# Minibinder mutations against a DUF305 domain-containing protein

Target, a DUF305 domain-containing protein from Prochlorothrix hollandica: MMGVHGHGTMTMDLGPHDATFDLRFIDAMVPHHQGAVVMAQQVLDKSQRSQVRDLAQAIIDAQEQEISQMQQWRQTWYPDASPEAMMYDTVSGRDAPMGDDIHQSMMMREDLGPAGDQFDLRFLQAMIPHHEGALAMAQQVLAKSDRPEMLQLANGILASQQQEIDQMIQWQRDWYPEGR

Starting binder: LEELVKRYAKKFIRELKRRRPGIPEELVKAVFQYAQIVLRTVAKLKEYGLSEEEVFSVLRPKGNRPFMQAMYGFDDELVDKFIEVLKEFYREL

Modelled complex:
């Protein structure tokens, strides 16, 4: 099935080091951050653990600020860019609109379900891989952006979200040693 | 640990290139970085005493399929191969 599914399907990524790399990064990372904020809001609604609630609040505060910052940069740096989110089409070698289905995929958001003993486990299981995606995108910035603002954002994401992953892994071990 | 992480990331890269021989080298580098991040998480979870089943309940690689497909162009077979590589890495640790 390899060639059949791949031939007619647009394949998107952040693309090469070029004039619109920063545009594509912003257009991918903003929905990704929005997904984290949605999941963190569920924690504030449903979690009873103060440590998880404090992390969720920190995620909301930091990532809403980063969303606002990236949107301002988009307006400043790319005033003529399409209002549609853009990504790189590896087949055509050009920027292309992301589309609704890819946009939703970038969010990596989940409905974490009802409050209860397993709620925080579902949050950890969703947010750890979500943070891994953010780390991977931030690492591309270090190789593909020349803007000091982007490099500062990426280094901040790399540091803070790695620390949050490490903390979430520790909580997984401490609270759910049998994966449940 | 870093030598083993790179070895298993390269193992997956060989499968990626075999399945997508025209894949751009910049995308290959991005996938290599992503694979290493995930492999390091597997190693940390095992170091903390989690079993293979527990590790893969946390990472949920199949639950991340839409993201990997959107960001890196993985099809279902590449996602499954990535999961296989992660499990082999866990077992060698």
């Amino acid at each position: 099935m390899m060639g059949v599914h791949g031939h007619g399907t647009m394949t998107m990524d952040l693309g090469p080091h070029d004039a619109t790399f920063d545009l594509r990064f912003i257009d991918a990372m903003v929905p990704h951050h929005q997904g984290a904020v949605v999941m963190a809001q569920q924690v504030l609604d449903k979690s009873q653990r103060s440590q998880v609630r404090d992390l969720a609040q920190a995620i909301i505060d930091a990532q809403e600020q980063e969303i606002s910052q990236m949107q301002q940069w988009r307006q400043t740096w790319y005033p003529d860019a399409s209002p549609e989110a853009m990504m790189y089409d590896t087949v055509s070698g050009r920027d292309a609109p992301m589309g609704d289905d890819i946009h939703q995929s970038m969010m990596m958001r989940e409905d974490l379900g009802p409050a209860g003993d397993q709620f925080d486990l579902r949050f950890l299981q969703a947010m750890i891989p979500h943070h891994e995606g953010a780390l991977a995108m931030a690492q591309q910035v270090l190789a593909k952006s020349d803007r000091p603002e982007m490099l500062q954002l990426a280094n901040g994401i790399l540091a803070s979200q790695q620390q949050e992953i490490d903390q979430m892994i520790q909580w997984q071990r401490d609270w759910y040693p049998e994966g449940r | 640990l870093e030598e083993l992480v790179k070895r298993y990331a390269k193992k997956f890269i060989r499968e990626l290139k075999r399945r997508r021989p025209g894949i751009p080298e910049e995308l290959v580098k991005a996938v290599f970085q992503y694979a290493q991040i995930v492999l390091r998480t597997v190693a940390k979870l095992k170091e903390y005493g989690l079993s293979e089943e527990e590790v893969f309940s946390v990472l949920r690689p199949k639950g991340n399929r839409p993201f990997m497909q959107a960001m890196y162009g993985f099809d279902d077979e590449l996602v499954d191969k990535f999961i296989e590589v992660l499990k082999e890495f866990y077992r060698e640790l």

All structures and outcomes were computed rather than measured, so every binding effect is a prediction.

## 1. N64→R

The N64→R mutant, modelled with the target, appeared to bind far more weakly than the starting design. In binder helix 4, N64 had rested against target M108. The arginine lay against target P129 instead, and binder M71 lost contact with target M106. A long, charged side chain may have fitted poorly here, and the mutation was dropped.

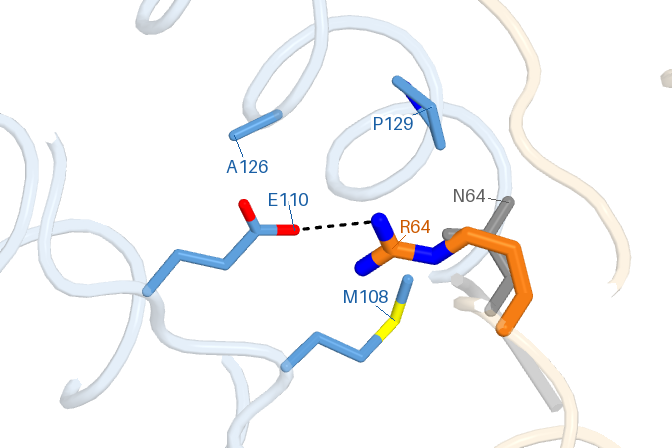
N64→R near target M108, E110, A126 and P129, with the old side chain gray, the new one orange and target residues blue. Only one of the repeated predictions is pictured each time, with dashes for its possible hydrogen bonds; the text follows the consensus of the predictions, so the two can differ.

## 2. L59→R

For L59→R, predicted binding improved greatly over the starting design. L59, in binder helix 4, had only grazed target E132, whereas arginine formed a salt bridge with it. Binder Q33, V38 and K44 also gained packing against target Q139, E132 and D166, respectively. Placing a positive charge beside an acidic residue probably explained the gain. This mutant became the running best.

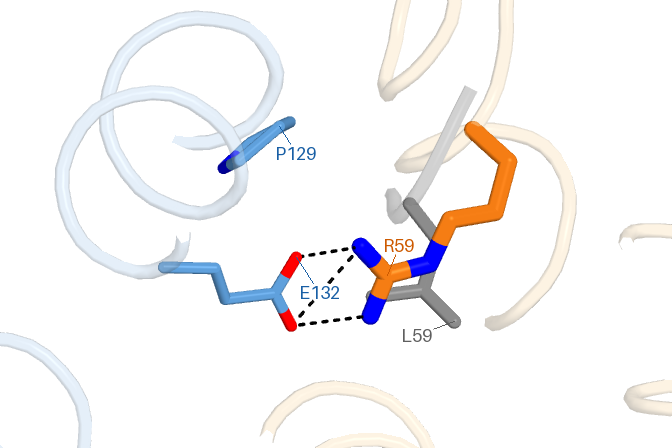
L59→R beside target P129 and E132.

## 3. Y48→I and N64→S

Y48→I and N64→S on the binder left predicted binding flat against the running best. In helix 2, Y48 had touched target I169 and Q170; isoleucine kept I169 and reached target R173, adding a backbone hydrogen bond. Binder N64 had by now formed a hydrogen bond to target E132, which the shorter serine lost. The effects may have been small or may have cancelled, and neither mutation was kept.

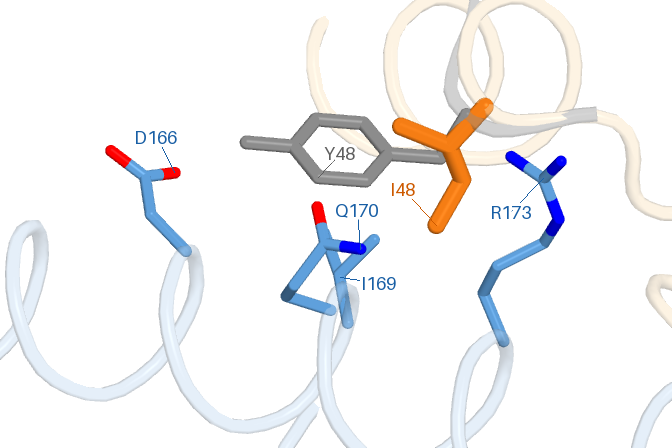
Y48→I among target D166, I169, Q170 and R173.

## 4. Y34→L and T41→Y

Modelled in the complex, the mutant carrying Y34→L and T41→Y seemed a far weaker binder. Both sites lay in helix 2, where Y34 had covered target A136 and T41 had hydrogen-bonded to target E132. The mutant could not be placed reliably, so its contacts were unknown. Tyrosine may have been too bulky for the threonine's place, but the two mutations were not separated, and both were discarded.

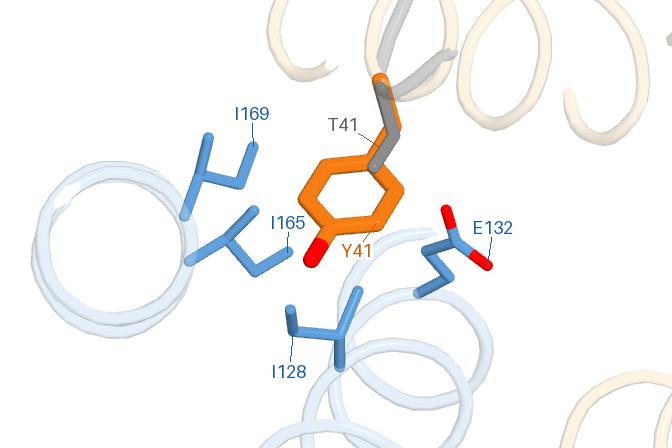
T41→Y, with the mutant laid onto the earlier design's pose, near target I128, E132, I165 and I169.

## 5. Y48→N and P66→E

With Y48→N and P66→E, predicted binding improved. Binder N48 stayed against target I169 and traded Q170 for R173, with which it formed a hydrogen bond. In helix 4, E66 settled against target M108, which proline had only brushed. Binder R59 gained a salt bridge to target E110, though it also approached the positive R122, while binder Q33 and F67 lost contact with target Q139 and M106, respectively.

The new polar pairings plausibly outweighed the losses, but neither mutation could be credited alone. Both joined L59→R in the running best.

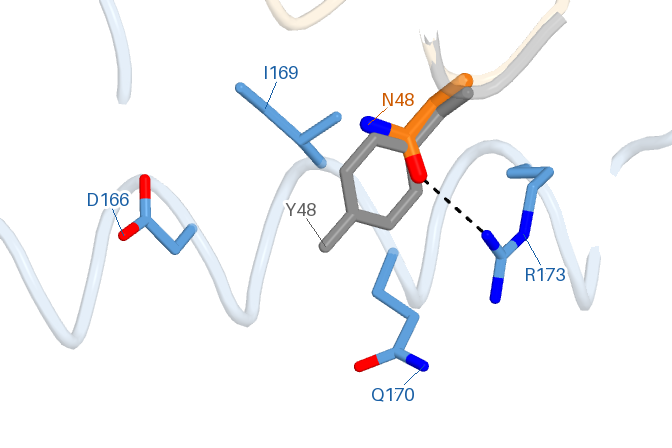
Y48→N among target D166, I169, Q170 and R173.

## 6. K62→Q

K62→Q on the binder gave computed binding level with the running best. Lysine and glutamine alike made only glancing contact with target E110 from helix 4, suggesting that this charge contributed little. Binder R59 and E66 lost packing against target E110 and M108, respectively, at no evident cost. K62 was retained.

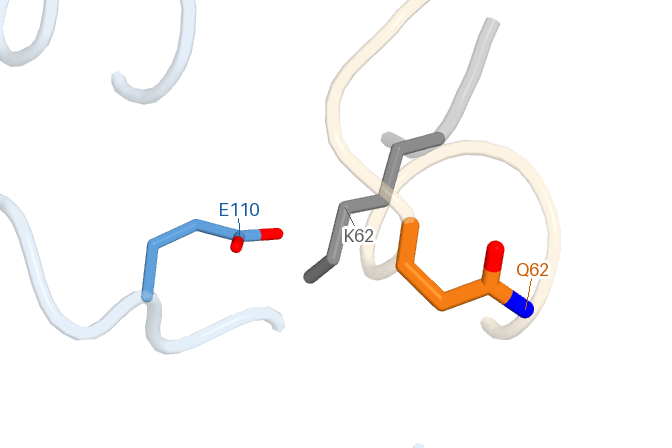
K62→Q beside target E110.

## 7. E66→D

The modelled E66→D mutant seemed no different as a binder. The shorter acid lost contact with target M108 and sat near the like-charged target E110, against which binder K62 now packed in place of R59. The glutamate's contact with M108 therefore looked dispensable, although E66 stayed in the running best.

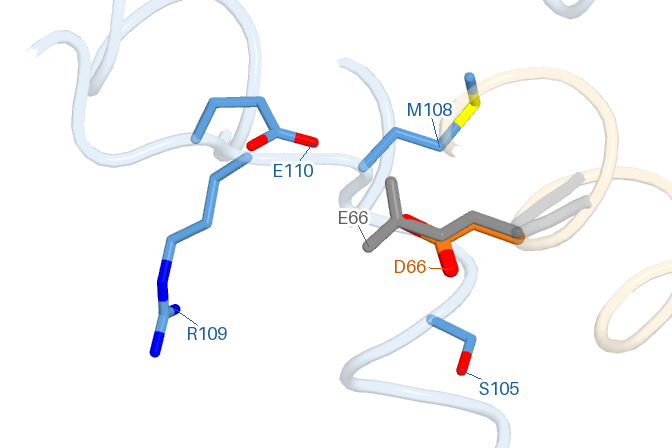
E66→D near target S105, M108, R109 and E110.

## 8. K44→L

After K44→L, predicted binding held. In binder helix 2, K44 had formed a salt bridge with target D166; leucine gave that up but lay against both D166 and I169. Added nonpolar contact may have offset the lost charge pair. Elsewhere, binder E26 met target G15 and neared the acidic D13. The mutation was not carried forward.

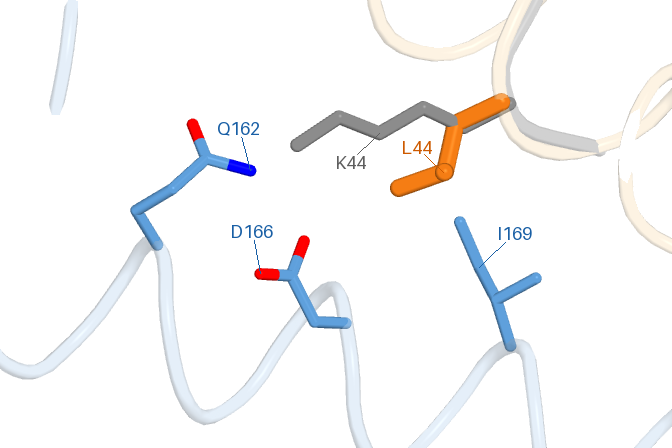
K44→L near target Q162, D166 and I169.

## 9. M71→Y

M71→Y on the binder left expected binding even with the running best. From helix 4, M71 had nestled among target D13, L14, M106 and M137, with a hydrogen bond between its backbone and that of D13. Tyrosine kept the methionine contacts and instead hydrogen-bonded to the backbone of target A28 and M106. This largely nonpolar site apparently accepted either large side chain, and M71 was kept.

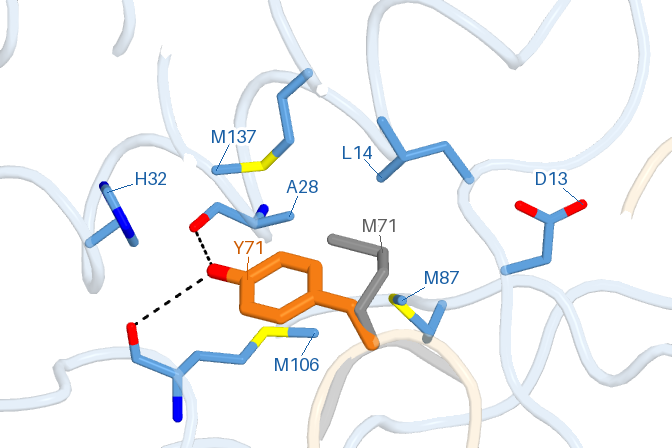
M71→Y among target D13, L14, A28, M106 and M137.

## 10. R60→L

The R60→L mutant, modelled with the target, appeared to be a much weaker binder. R60 in helix 4 had formed a salt bridge with target E132, whereas leucine found no lasting contact. Binder R59 also lost its bridge to target E110, and a new contact between binder F67 and target H32 did not compensate. The loss of charge pairing was the likely cause, and R60 stayed.

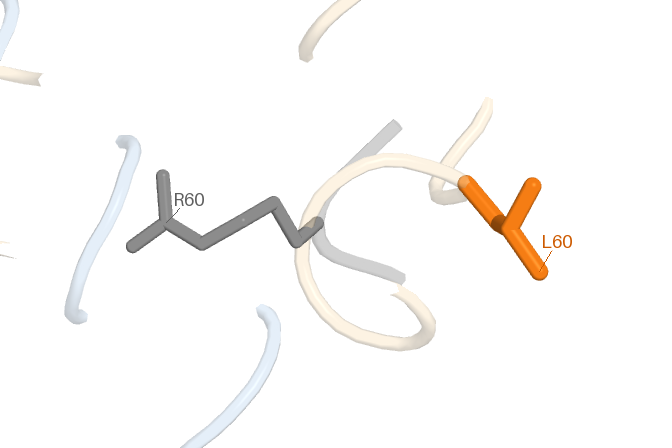
R60→L, with the old binder laid onto the new pose and no target residue close enough to draw.

## 11. Y34→F

In the case of Y34→F, computed binding held steady. Phenylalanine lay against target A136 just as tyrosine had, implying that the ring supplied the contact and the hydroxyl added little. The running best kept Y34.

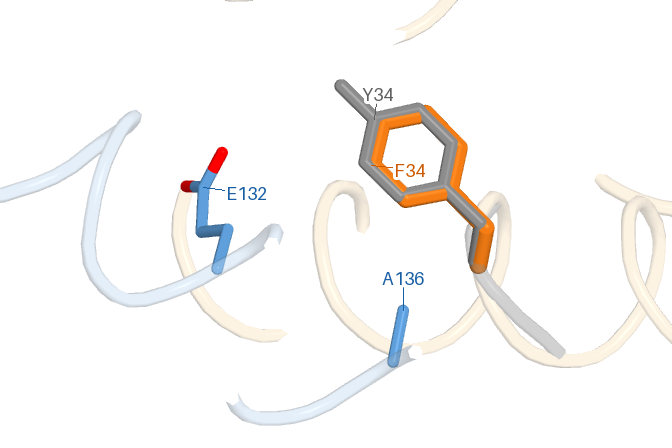
Y34→F beside target E132 and A136.

## 12. I37→K and L78→Y

I37→K and L78→Y on the binder sent predicted binding far below the running best. I37 in helix 2 had fitted against target E132, L135 and A136, while L78 in helix 5 had made no persistent target contact. No dependable arrangement emerged for the mutant complex. Lysine may have buried a charge against nonpolar surface, or tyrosine may have disturbed the binder's own fold. Neither was kept.

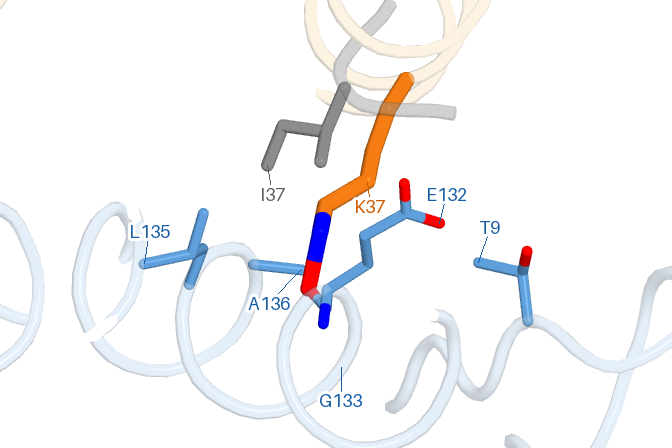
I37→K near target E132, G133, L135 and A136.

## 13. E26→D and F74→L

The mutant combining E26→D and F74→L seemed, as modelled, to bind about as well as the running best. In helix 2, aspartate gave up the glutamate's salt bridge to target K144 and touched target P16. Binder loop residue F74 had only skimmed target M2, and leucine made no stable contact.

Binder P24 gained contact with target T90, as did S57 and V58 with target Q125, while binder N48 stopped packing against target R173. Binder R59 again lost its bridge to target E110, this time without a net penalty, hinting that R60→L had suffered mainly from losing target E132. Neither mutation was adopted.

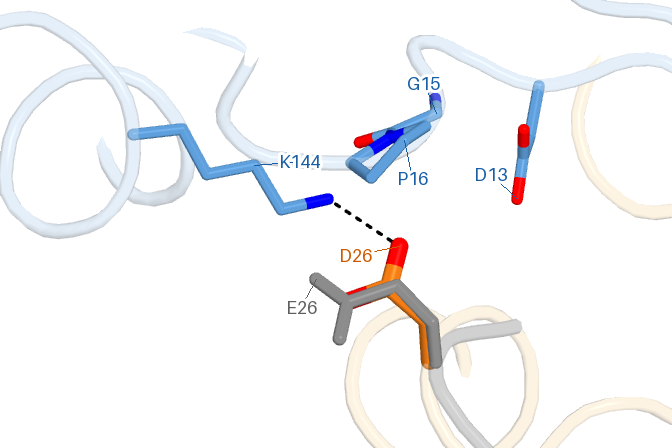
E26→D near target D13, G15, P16 and K144.

## 14. Y72→R

With Y72→R, predicted binding worsened sharply. Y72 in binder helix 4 had only lightly touched target T11, M12 and D13, and the mutant's position on the target was uncertain. Such slight contacts did not explain the drop, though the ring may have supported the binder's own packing. The mutation was discarded.

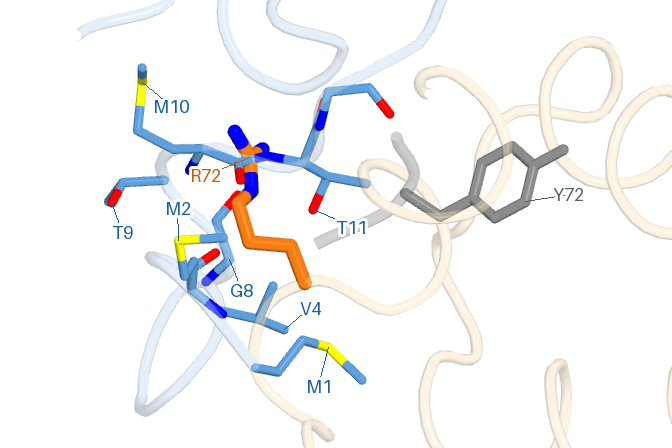
Y72→R, with the mutant laid onto the earlier design's pose, near target M2, M10, T11 and M12.

## 15. A70→V and Y72→F

A70→V and Y72→F on the binder kept predicted binding level with the running best. In helix 4, valine met target S105 and M106 as alanine had, and phenylalanine still grazed target T11 and M12. Binder K62 replaced R59 in packing against target E110. Set beside Y72→R, this suggested that position 72 suited an aromatic ring, with or without a hydroxyl. Neither mutation was carried forward.

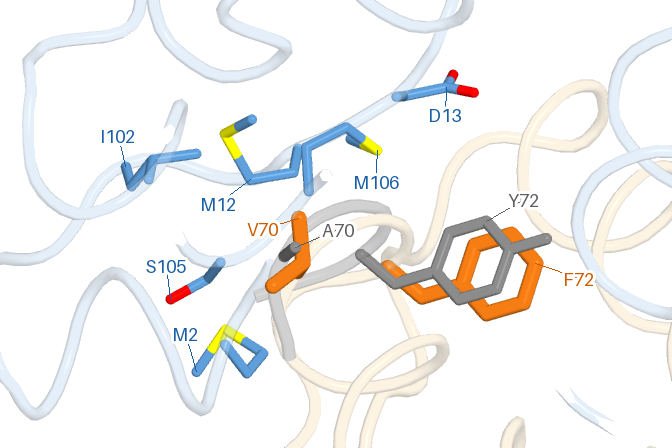
A70→V and Y72→F near target M12, D13, I102, S105 and M106.

## What the target wants from a binder

The best design carried L59→R, Y48→N and P66→E. It was predicted to bind far better than the start, with a confidently modelled interface.

Final binder: LEELVKRYAKKFIRELKRRRPGIPEELVKAVFQYAQIVLRTVAKLKENGLSEEEVFSVRRPKGNREFMQAMYGFDDELVDKFIEVLKEFYREL

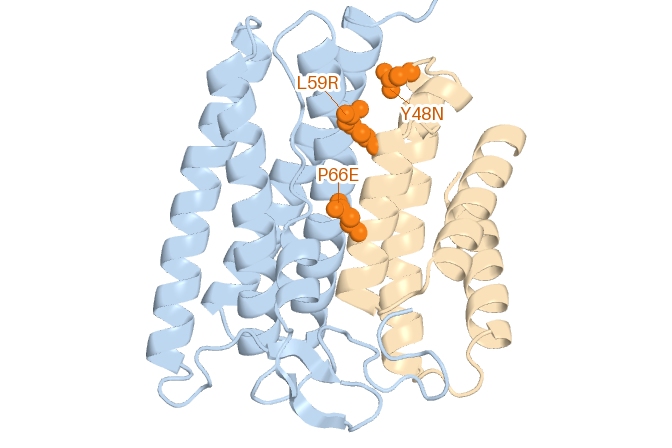
The final complex, with the target pale blue, the binder pale orange and side chains that differ from the start as orange spheres.

The predictions favored arginine at binder positions 59 and 60, facing the target's acidic residues. In the final model R59 paired with target E110 and R60 with target E132, which also took hydrogen bonds from the compact binder residues T41 and N64. Binder N48 and E66, against target R173 and M108, were favored as a pair.

Nonpolar side chains carried much of the remaining interface: binder I37 and a ring at 34 against target A136, L45 against target I169, and F67 and M71 among the target's methionines. Binder positions 44, 62, 66 and 71 tolerated the single substitutions tried, without predicted gain.

The predictions argued against replacing binder R60 with leucine and against arginine at 64 or 72, so positive charge appeared useful only in particular places. They also disfavored Y34→L with T41→Y, and I37→K with L78→Y, each tested only as a pair.